Side-chain replacements in a minibinder against an ECF transporter S component

A lone tryptophan, the bulkiest residue of the site, stands among hydrophobic helices and proline-rich loops in the ECF transporter S component of an Acidobacteriaceae bacterium. This protein was the target of an 89-residue helical minibinder. All structures and effects on binding described here were computational predictions, and none was measured.

Target sequence: MEEKRPSFQPLAITLTVVAAVLRLIPHPPNFAPVGSVALFGGARLRGWQAFVVPVLAMLITDPILSRMAGFPAYSWTSLVIYSCFMINVALGRAFLRRSSNPGRIAAVALAGSLQFYLITNFFVWLGDASLYARTASGLIDCYIAALPFLGRTVLGDLFYSAALFGAYALLSRHAVRGNGRTAAA

Starting binder: SELEEYQRLVEEDFKTMDKAAEDVVKPAADFAKAVANADSKGGAKKIEEAAEKLAKALLAMRNNEEAKKVRKELIDKFPINVPLHFGRQ

Predicted structure:
């Protein structure tokens, strides 16, 4: 039976915000903290903050990233992307709230990578007939063409989840110990 | 075809970014190891040092001219597909 995780919300909020800002720092394609930010926020933030803080961080950083890299912000594709982001928040909240198990974190991160891959590429196929025929073979071609993106997403989700959940575990442990100690030693 | 060109550019983007990222692999692994060993004496300092090395490696990757050129061509040619596939930026 896992112990109830420490209620150290200032650290969890700080890590969520810092990780969201890290998406603005150069990184390999899809090797980004975004999926992990959602998982971590869902897993470690309490109540309504689990949804609001990561979403607000994305809403603020999206226009900055759009201007830096030329990706459109706040288009119909954004609705798809934000839906997948919210699914990751829900996954973190449902499966990781009471766990620091690295295997469980990795499995849930993989699930988040897979749902993103499945949902976004369905909408690629649906939304751009010039690249993929509106047939079953066109849909299959779309998913096959997107497999390299899935690979990068998985690696990024695993790396940043290890960093976020690991940093939280370390820093919350030191903060709790410091808070409960006097200068007696 | 247009699909073949897209697939070619994505493959080239991944190859050039993998080459550009070669020096990130060890700092990233060292950072993960430092976090895993946070209990050890000086653990917080080791995490800070590993994070600094990782950040430096990431900035060097950003400055890779070949990778930047390929990425720009990909975005310029496929402005609809790239947001959905690269939506985890």
């Amino acid at each position: 039976m896992e112990e109830k995780r420490p209620s150290f919300q200032p650290l969890a909020i700080t890590l969520t915000v810092v990780a969201a800002v890290l998406r603005l720092i150069p990184h390999p394609p899809n090797f980004a903290p975004v999926g992990s930010v959602a998982l971590f926020g869902g897993a470690r933030l309490r109540g309504w903050q689990a949804f609001v803080v990561p979403v607000l961080a994305m809403l603020i950083t999206d226009p900055i990233l759009s201007r830096m890299a030329g990706f459109p912000a706040y288009s119909w594709t954004s609705l798809v992307i934000y839906s997948c982001f919210m699914i990751n928040v829900a996954l973190g909240r449902a499966f990781l709230r009471r766990s620091s198990n690295p295997g469980r974190i990795a499995a849930v991160a993989l699930a988040g990578s897979l749902q993103f891959y499945l949902i976004t590429n369905f909408f690629v196929w649906l939304g751009d007939a010039s690249l993929y025929a509106r047939t079953a073979s066109g849909l299959i071609d779309c998913y096959i063409a997107a497999l390299p993106f899935l690979g990068r997403t998985v690696l990024g989700d695993l790396f940043y989840s290890a960093a976020l959940f690991g940093a939280y575990a370390l820093l919350s442990r030191h903060a709790v110990r410091g808070n409960g100690r006097t200068a007696a030693a | 075809s247009e699909l073949e060109e897209y697939q070619r550019l994505v493959e080239e983007d991944f190859k050039t970014m993998d080459k550009a990222a070669e020096d990130v692999v060890k700092p990233a692994a060292d950072f993960a190891k430092a976090v895993a060993n946070a209990d050890s004496k000086g653990g917080a300092k080791k995490i800070e040092e590993a994070a600094e090395k990782l950040a430096k490696a990431l900035l060097a990757m950003r400055n890779n001219e070949e990778a930047k050129k390929v990425r720009k061509e990909l975005i310029d040619k496929f402005p609809i597909n790239v947001p959905l596939h690269f939506g985890r930026q």

Each design was made from the best one so far, the incumbent, and compared with it.

(1) The first design changed Glu2 to Tyr, Asp18 to Val, Leu58 to Phe and Leu84 to Tyr, and was predicted to perform worse than the incumbent. It could not be placed reliably on the target. Valine could not have kept Asp18's salt bridge to target Arg152, and Tyr84 brought a hydroxyl where leucine had met target Thr77, Val80 and Val124, but no single replacement could be blamed.

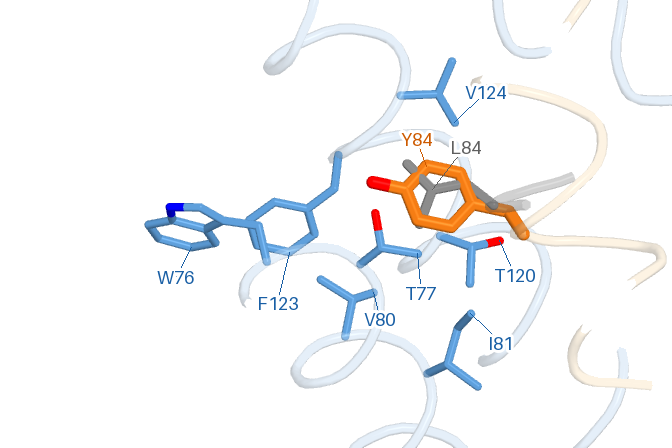
Leu84 to Tyr near target Thr77, Val80 and Val124, with the old side chain gray, the new one orange and target residues blue. Here and below, any dashes link polar atoms that lie close in one sampled model; only those that persist from model to model count as bonds in the text.

(2) With Val10 to Asn, Leu58 to Phe, Arg62 to Tyr and Phe86 to Leu, predicted binding got worse. Again no dependable pose emerged. Val10 and Phe86 had both rested on target Phe149, and Arg62 on target Pro26. Making one partner of Phe149 polar and the other smaller may have been costly, although the four effects were inseparable.

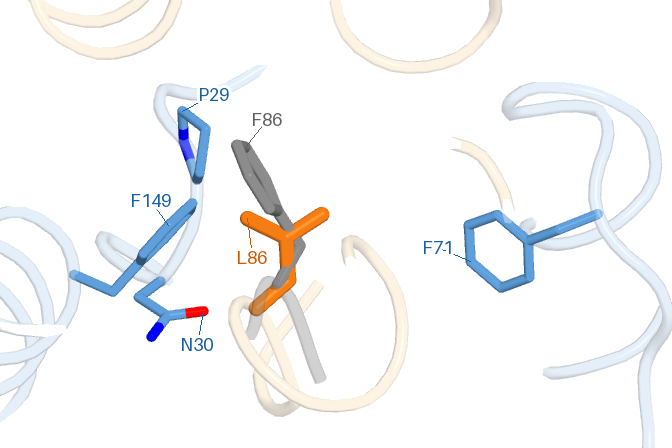
Phe86 to Leu, shown with target Pro29, Asn30, Phe71 and Phe149.

(3) With Ile47 to Met, computed binding came out about equal to the incumbent's. Isoleucine in the second helix had lain against target Leu170, whereas methionine found no lasting partner, and binder Ile80 picked up target Trp76. The Leu170 contact appeared dispensable, and the starting design remained the incumbent.

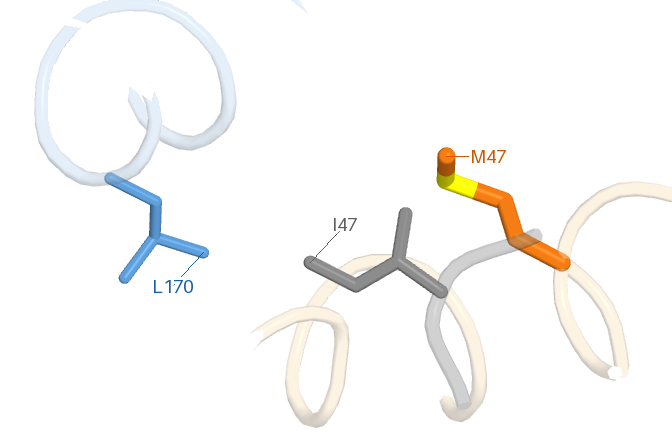
Ile47 to Met beside target Leu170.

(4) The Glu2 to Lys form was predicted to perform better and became the incumbent. At the start of the first helix, lysine kept glutamate's contact with target Leu131 and added a hydrogen bond to Ser130, while binder Ile80 gained target Trp76. A positive side chain plausibly suited this target loop, which also carries the acidic Asp128.

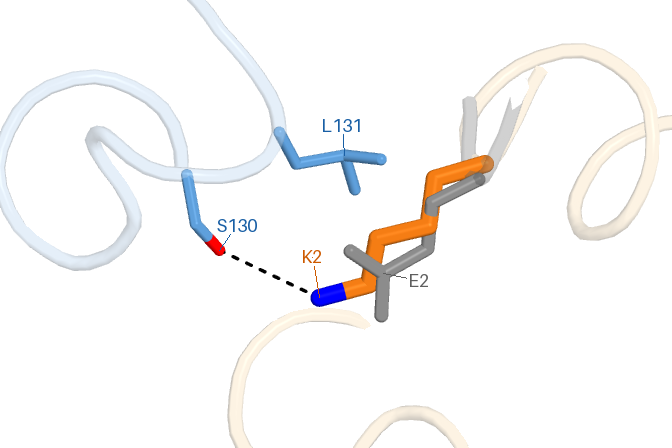
Glu2 to Lys beside target Ser130 and Leu131.

(5) When Leu84 was changed to Trp, modelled binding weakened. Leucine in the fourth helix had nestled among target Thr77, Val80, Phe123 and Val124. Tryptophan held no consistent contact, and binder Gln89 lost its hydrogen bond to target His27. The indole was probably too large for this hydrophobic pocket, so leucine stayed.

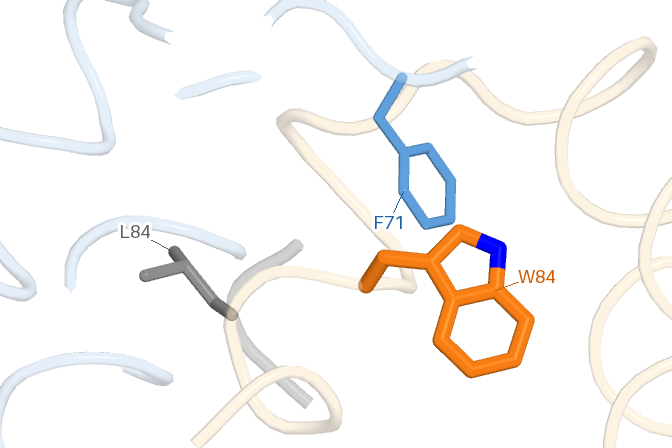
Leu84 to Trp with target Phe71, the old binder superimposed on the new pose.

(6) With Arg88 to Gln, predicted binding came out stronger, and the replacement was carried forward. Arginine in the binder's tail had leaned on target Ile81 and Phe116; glutamine kept Phe116 and exchanged Ile81 for Thr153. A shorter, neutral side chain may have been easier to accommodate on this largely nonpolar surface.

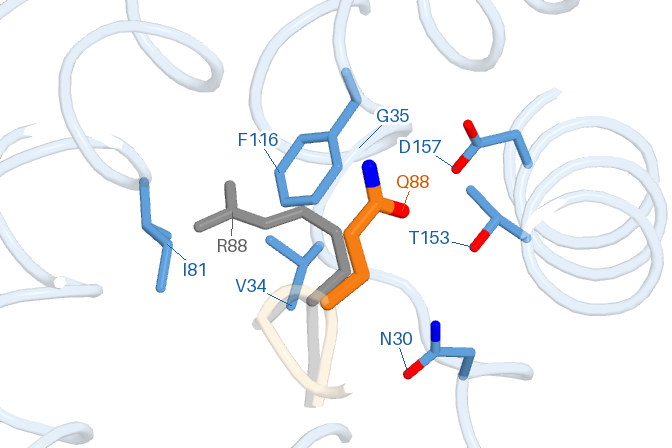
Arg88 to Gln among target residues including Ile81, Phe116 and Thr153.

(7) A design combining Lys2 to Leu, Leu58 to Ile, His85 to Tyr and Phe86 to Leu was predicted to perform far worse than the incumbent. Leu2 forfeited the hydrogen bond to target Ser130. Tyr85 kept target Phe149 but lost histidine's hydrogen bonds to Asn30 and Asn121, and Leu86 kept target Phe71 but let go of Pro29 and Phe149. Ile58 retained leucine's partners. New contacts from the first helix to target Leu131 and Tyr132 evidently did not compensate, though the loss could not be assigned to one replacement.

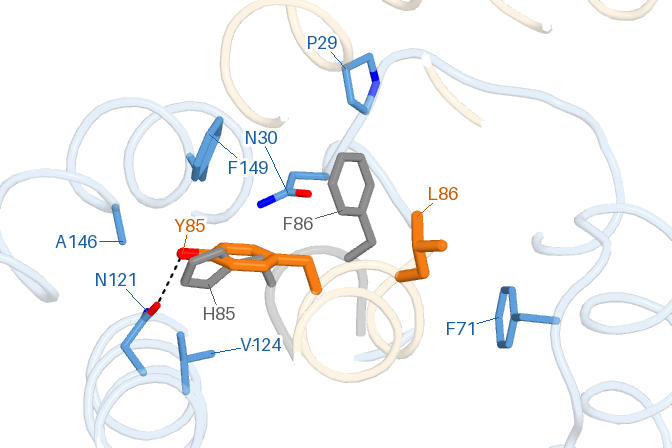
His85 to Tyr and Phe86 to Leu, with target Pro29, Asn30, Phe71, Asn121 and Phe149.

(8) With His85 to Gln, computed binding improved, giving a new incumbent. Glutamine preserved the backbone hydrogen bond to target Asn30, the hydrogen bond to Asn121 and the contact with Phe149, and touched Val124 instead of Ala146. Elsewhere, binder Lys2 traded target Ser130 for a salt bridge with Asp128, and binder Arg62 bonded to the backbone of target Leu24. A flexible amide may have satisfied Asn121 more comfortably than a ring.

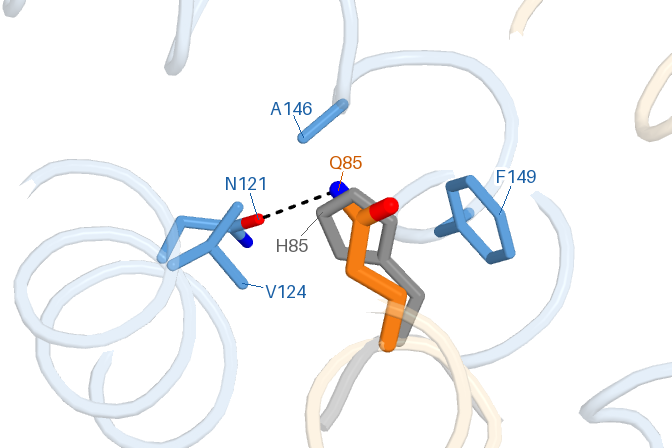
His85 to Gln among target Asn121, Val124, Ala146 and Phe149.

(9) With Ala21 to Trp, Ala44 to Glu, Asn81 to Ala and Gly87 to Ala, predicted binding came out stronger, and all four were kept. Ala21 had only grazed target Pro28, but tryptophan lay against both His27 and Pro28, rings well suited to an aromatic face. Ala87 firmed up glycine's marginal contact with target Ile81. Binder position 44 stayed clear of the target, and position 81 still only brushed target Val124 and Leu131. Binder Lys2 also regained target Ser130. The added packing at positions 21 and 87 was a plausible cause, but neither was tested alone.

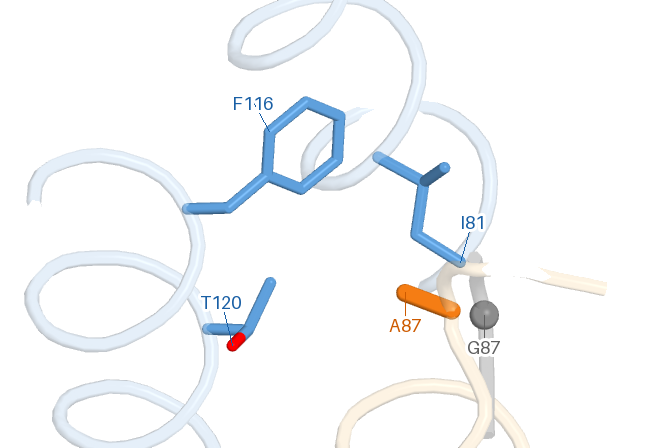
Gly87 to Ala near target Ile81, Phe116 and Thr120.

(10) The Leu58 to Ile form was predicted to perform worse, and leucine was retained. This second-helix position shifted its contact from target Ile25 to Pro26. Branching next to the backbone may have suited the helix less well; the contacts were an incomplete explanation, since isoleucine had reached both residues in design 7.

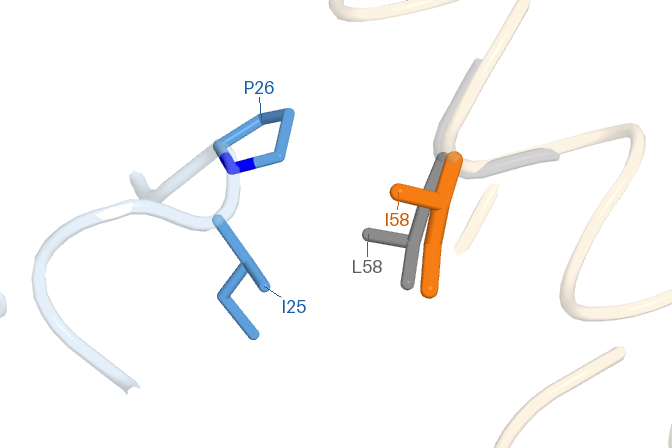
Leu58 to Ile beside target Ile25 and Pro26.

(11) When binder Ile80 was changed to Val, modelled binding stayed where it was. Both side chains, in the fourth helix, rested on target Trp76 and Gly127, so isoleucine's extra carbon seemed to add little. The incumbent was unchanged.

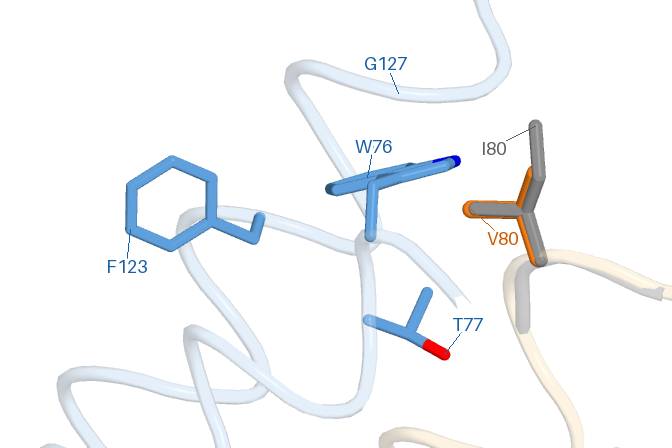
Ile80 to Val near target Trp76 and Gly127.

(12) With Leu84 to Phe, computed binding came out about equal to the incumbent's. Phenylalanine kept target Thr77, Val80, Thr120, Phe123 and Val124 and also reached Trp76 and Ile81. The pocket apparently had room for a phenyl ring, unlike the indole tried earlier, but the broader contact brought no predicted gain, and leucine stayed.

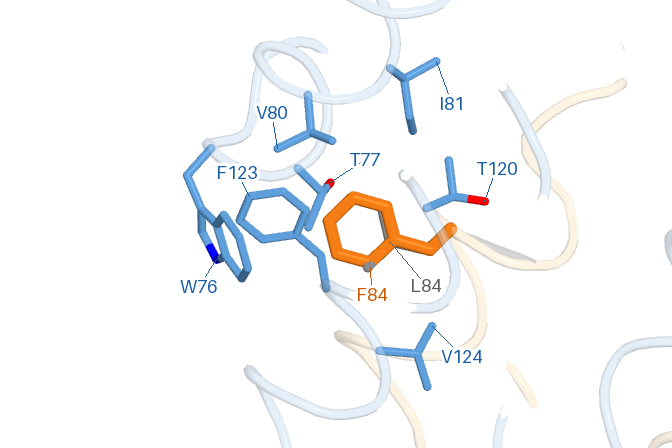
Leu84 to Phe among target Trp76, Thr77, Val80, Ile81, Thr120, Phe123 and Val124.

(13) The Gln89 to His form was predicted to perform on a par with the incumbent and was not adopted. The binder's terminal residue kept its backbone hydrogen bond to target Arg23 but lost the hydrogen bond to Asn30 and the contact with Phe71. Those side-chain interactions therefore seemed to matter little.

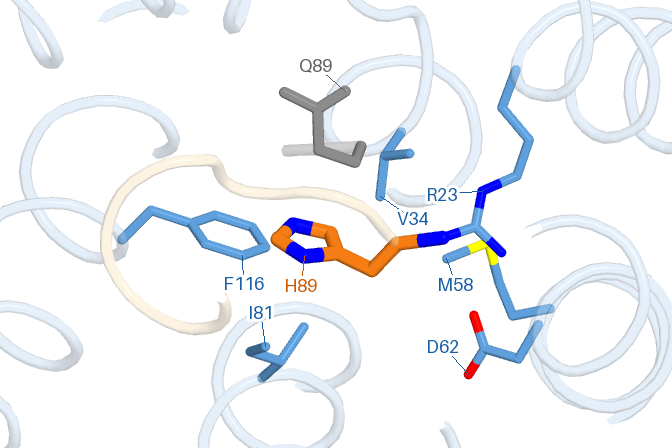
Gln89 to His with target Arg23, Val34 and Phe116, the old binder superimposed on the new pose.

(14) With Gln7 to Ala, predicted binding held steady. Glutamine in the first helix had scarcely reached target Ala145, and alanine had no regular partner, so there was probably little to lose. The incumbent kept glutamine.

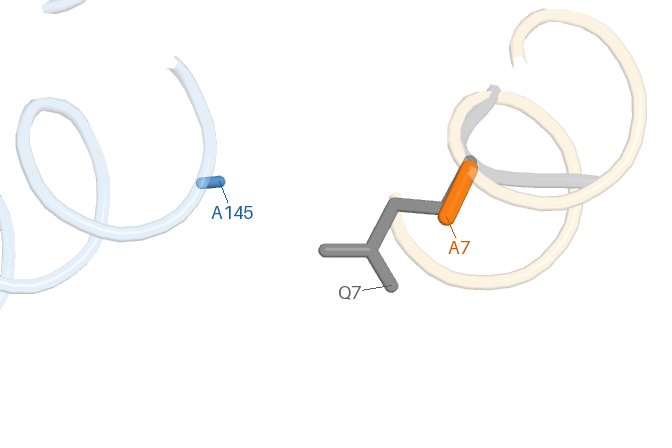
Gln7 to Ala near target Ala145.

(15) With Ala81 to Val, modelled binding came out far weaker than the incumbent's. Valine pressed on target Val124 and Leu131, which alanine had merely skimmed. Meanwhile binder Tyr6 lost target Leu131, Met61 lost target His27, and Arg62 lost its bond to the backbone of target Leu24. Because asparagine had also sat lightly here, valine's branching near the backbone, more than size alone, may have nudged the binder out of position.

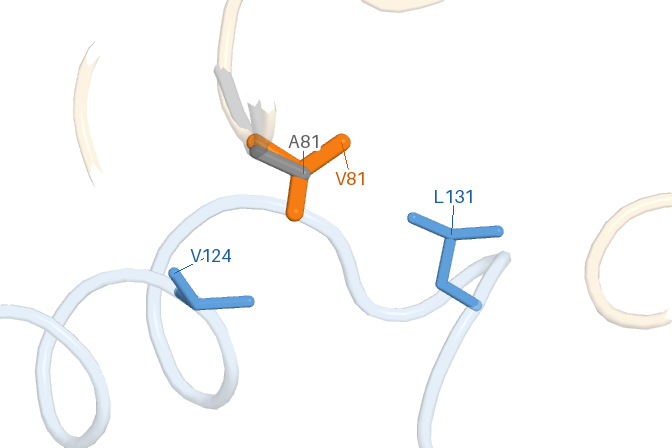
Ala81 to Val beside target Val124 and Leu131.

The best design overall was design 9, predicted to bind far better than the starting binder and with a confidently modelled interface. It carried Lys2, Trp21, Glu44, Ala81, Gln85, Ala87 and Gln88.

Final binder: SKLEEYQRLVEEDFKTMDKAWEDVVKPAADFAKAVANADSKGGEKKIEEAAEKLAKALLAMRNNEEAKKVRKELIDKFPIAVPLQFAQQ

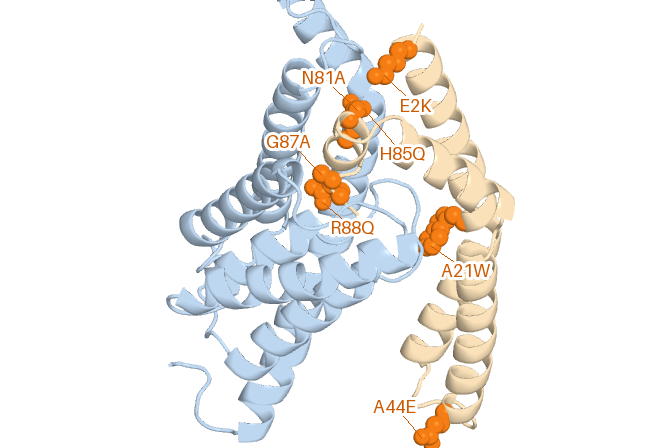
The final complex, with the target pale blue, the binder pale orange and side chains that differ from the start as orange spheres.

The predictions favored an interface centered on the binder's fourth helix and tail: leucine or phenylalanine at 84 in the pocket around target Val80 and Val124, glutamine at 85 bonding to target Asn121, and glutamine at 88 near target Thr153. Isoleucine or valine served at 80, against target Trp76. Elsewhere they favored lysine at 2 beside target Ser130 and leucine at 58 on target Ile25.

Trp21 on target His27 and Pro28, and Ala87 on target Ile81, were favored only as part of a group. Binder Val10, Phe14 and Phe86 covered target Phe149, and Asp18 paired with target Arg152, although none was varied alone. The replacements tried at binder positions 7, 47 and 89 made little predicted difference. The predictions argued against tryptophan at 84, isoleucine at 58 and especially valine at 81, where closer packing accompanied much weaker modelled binding.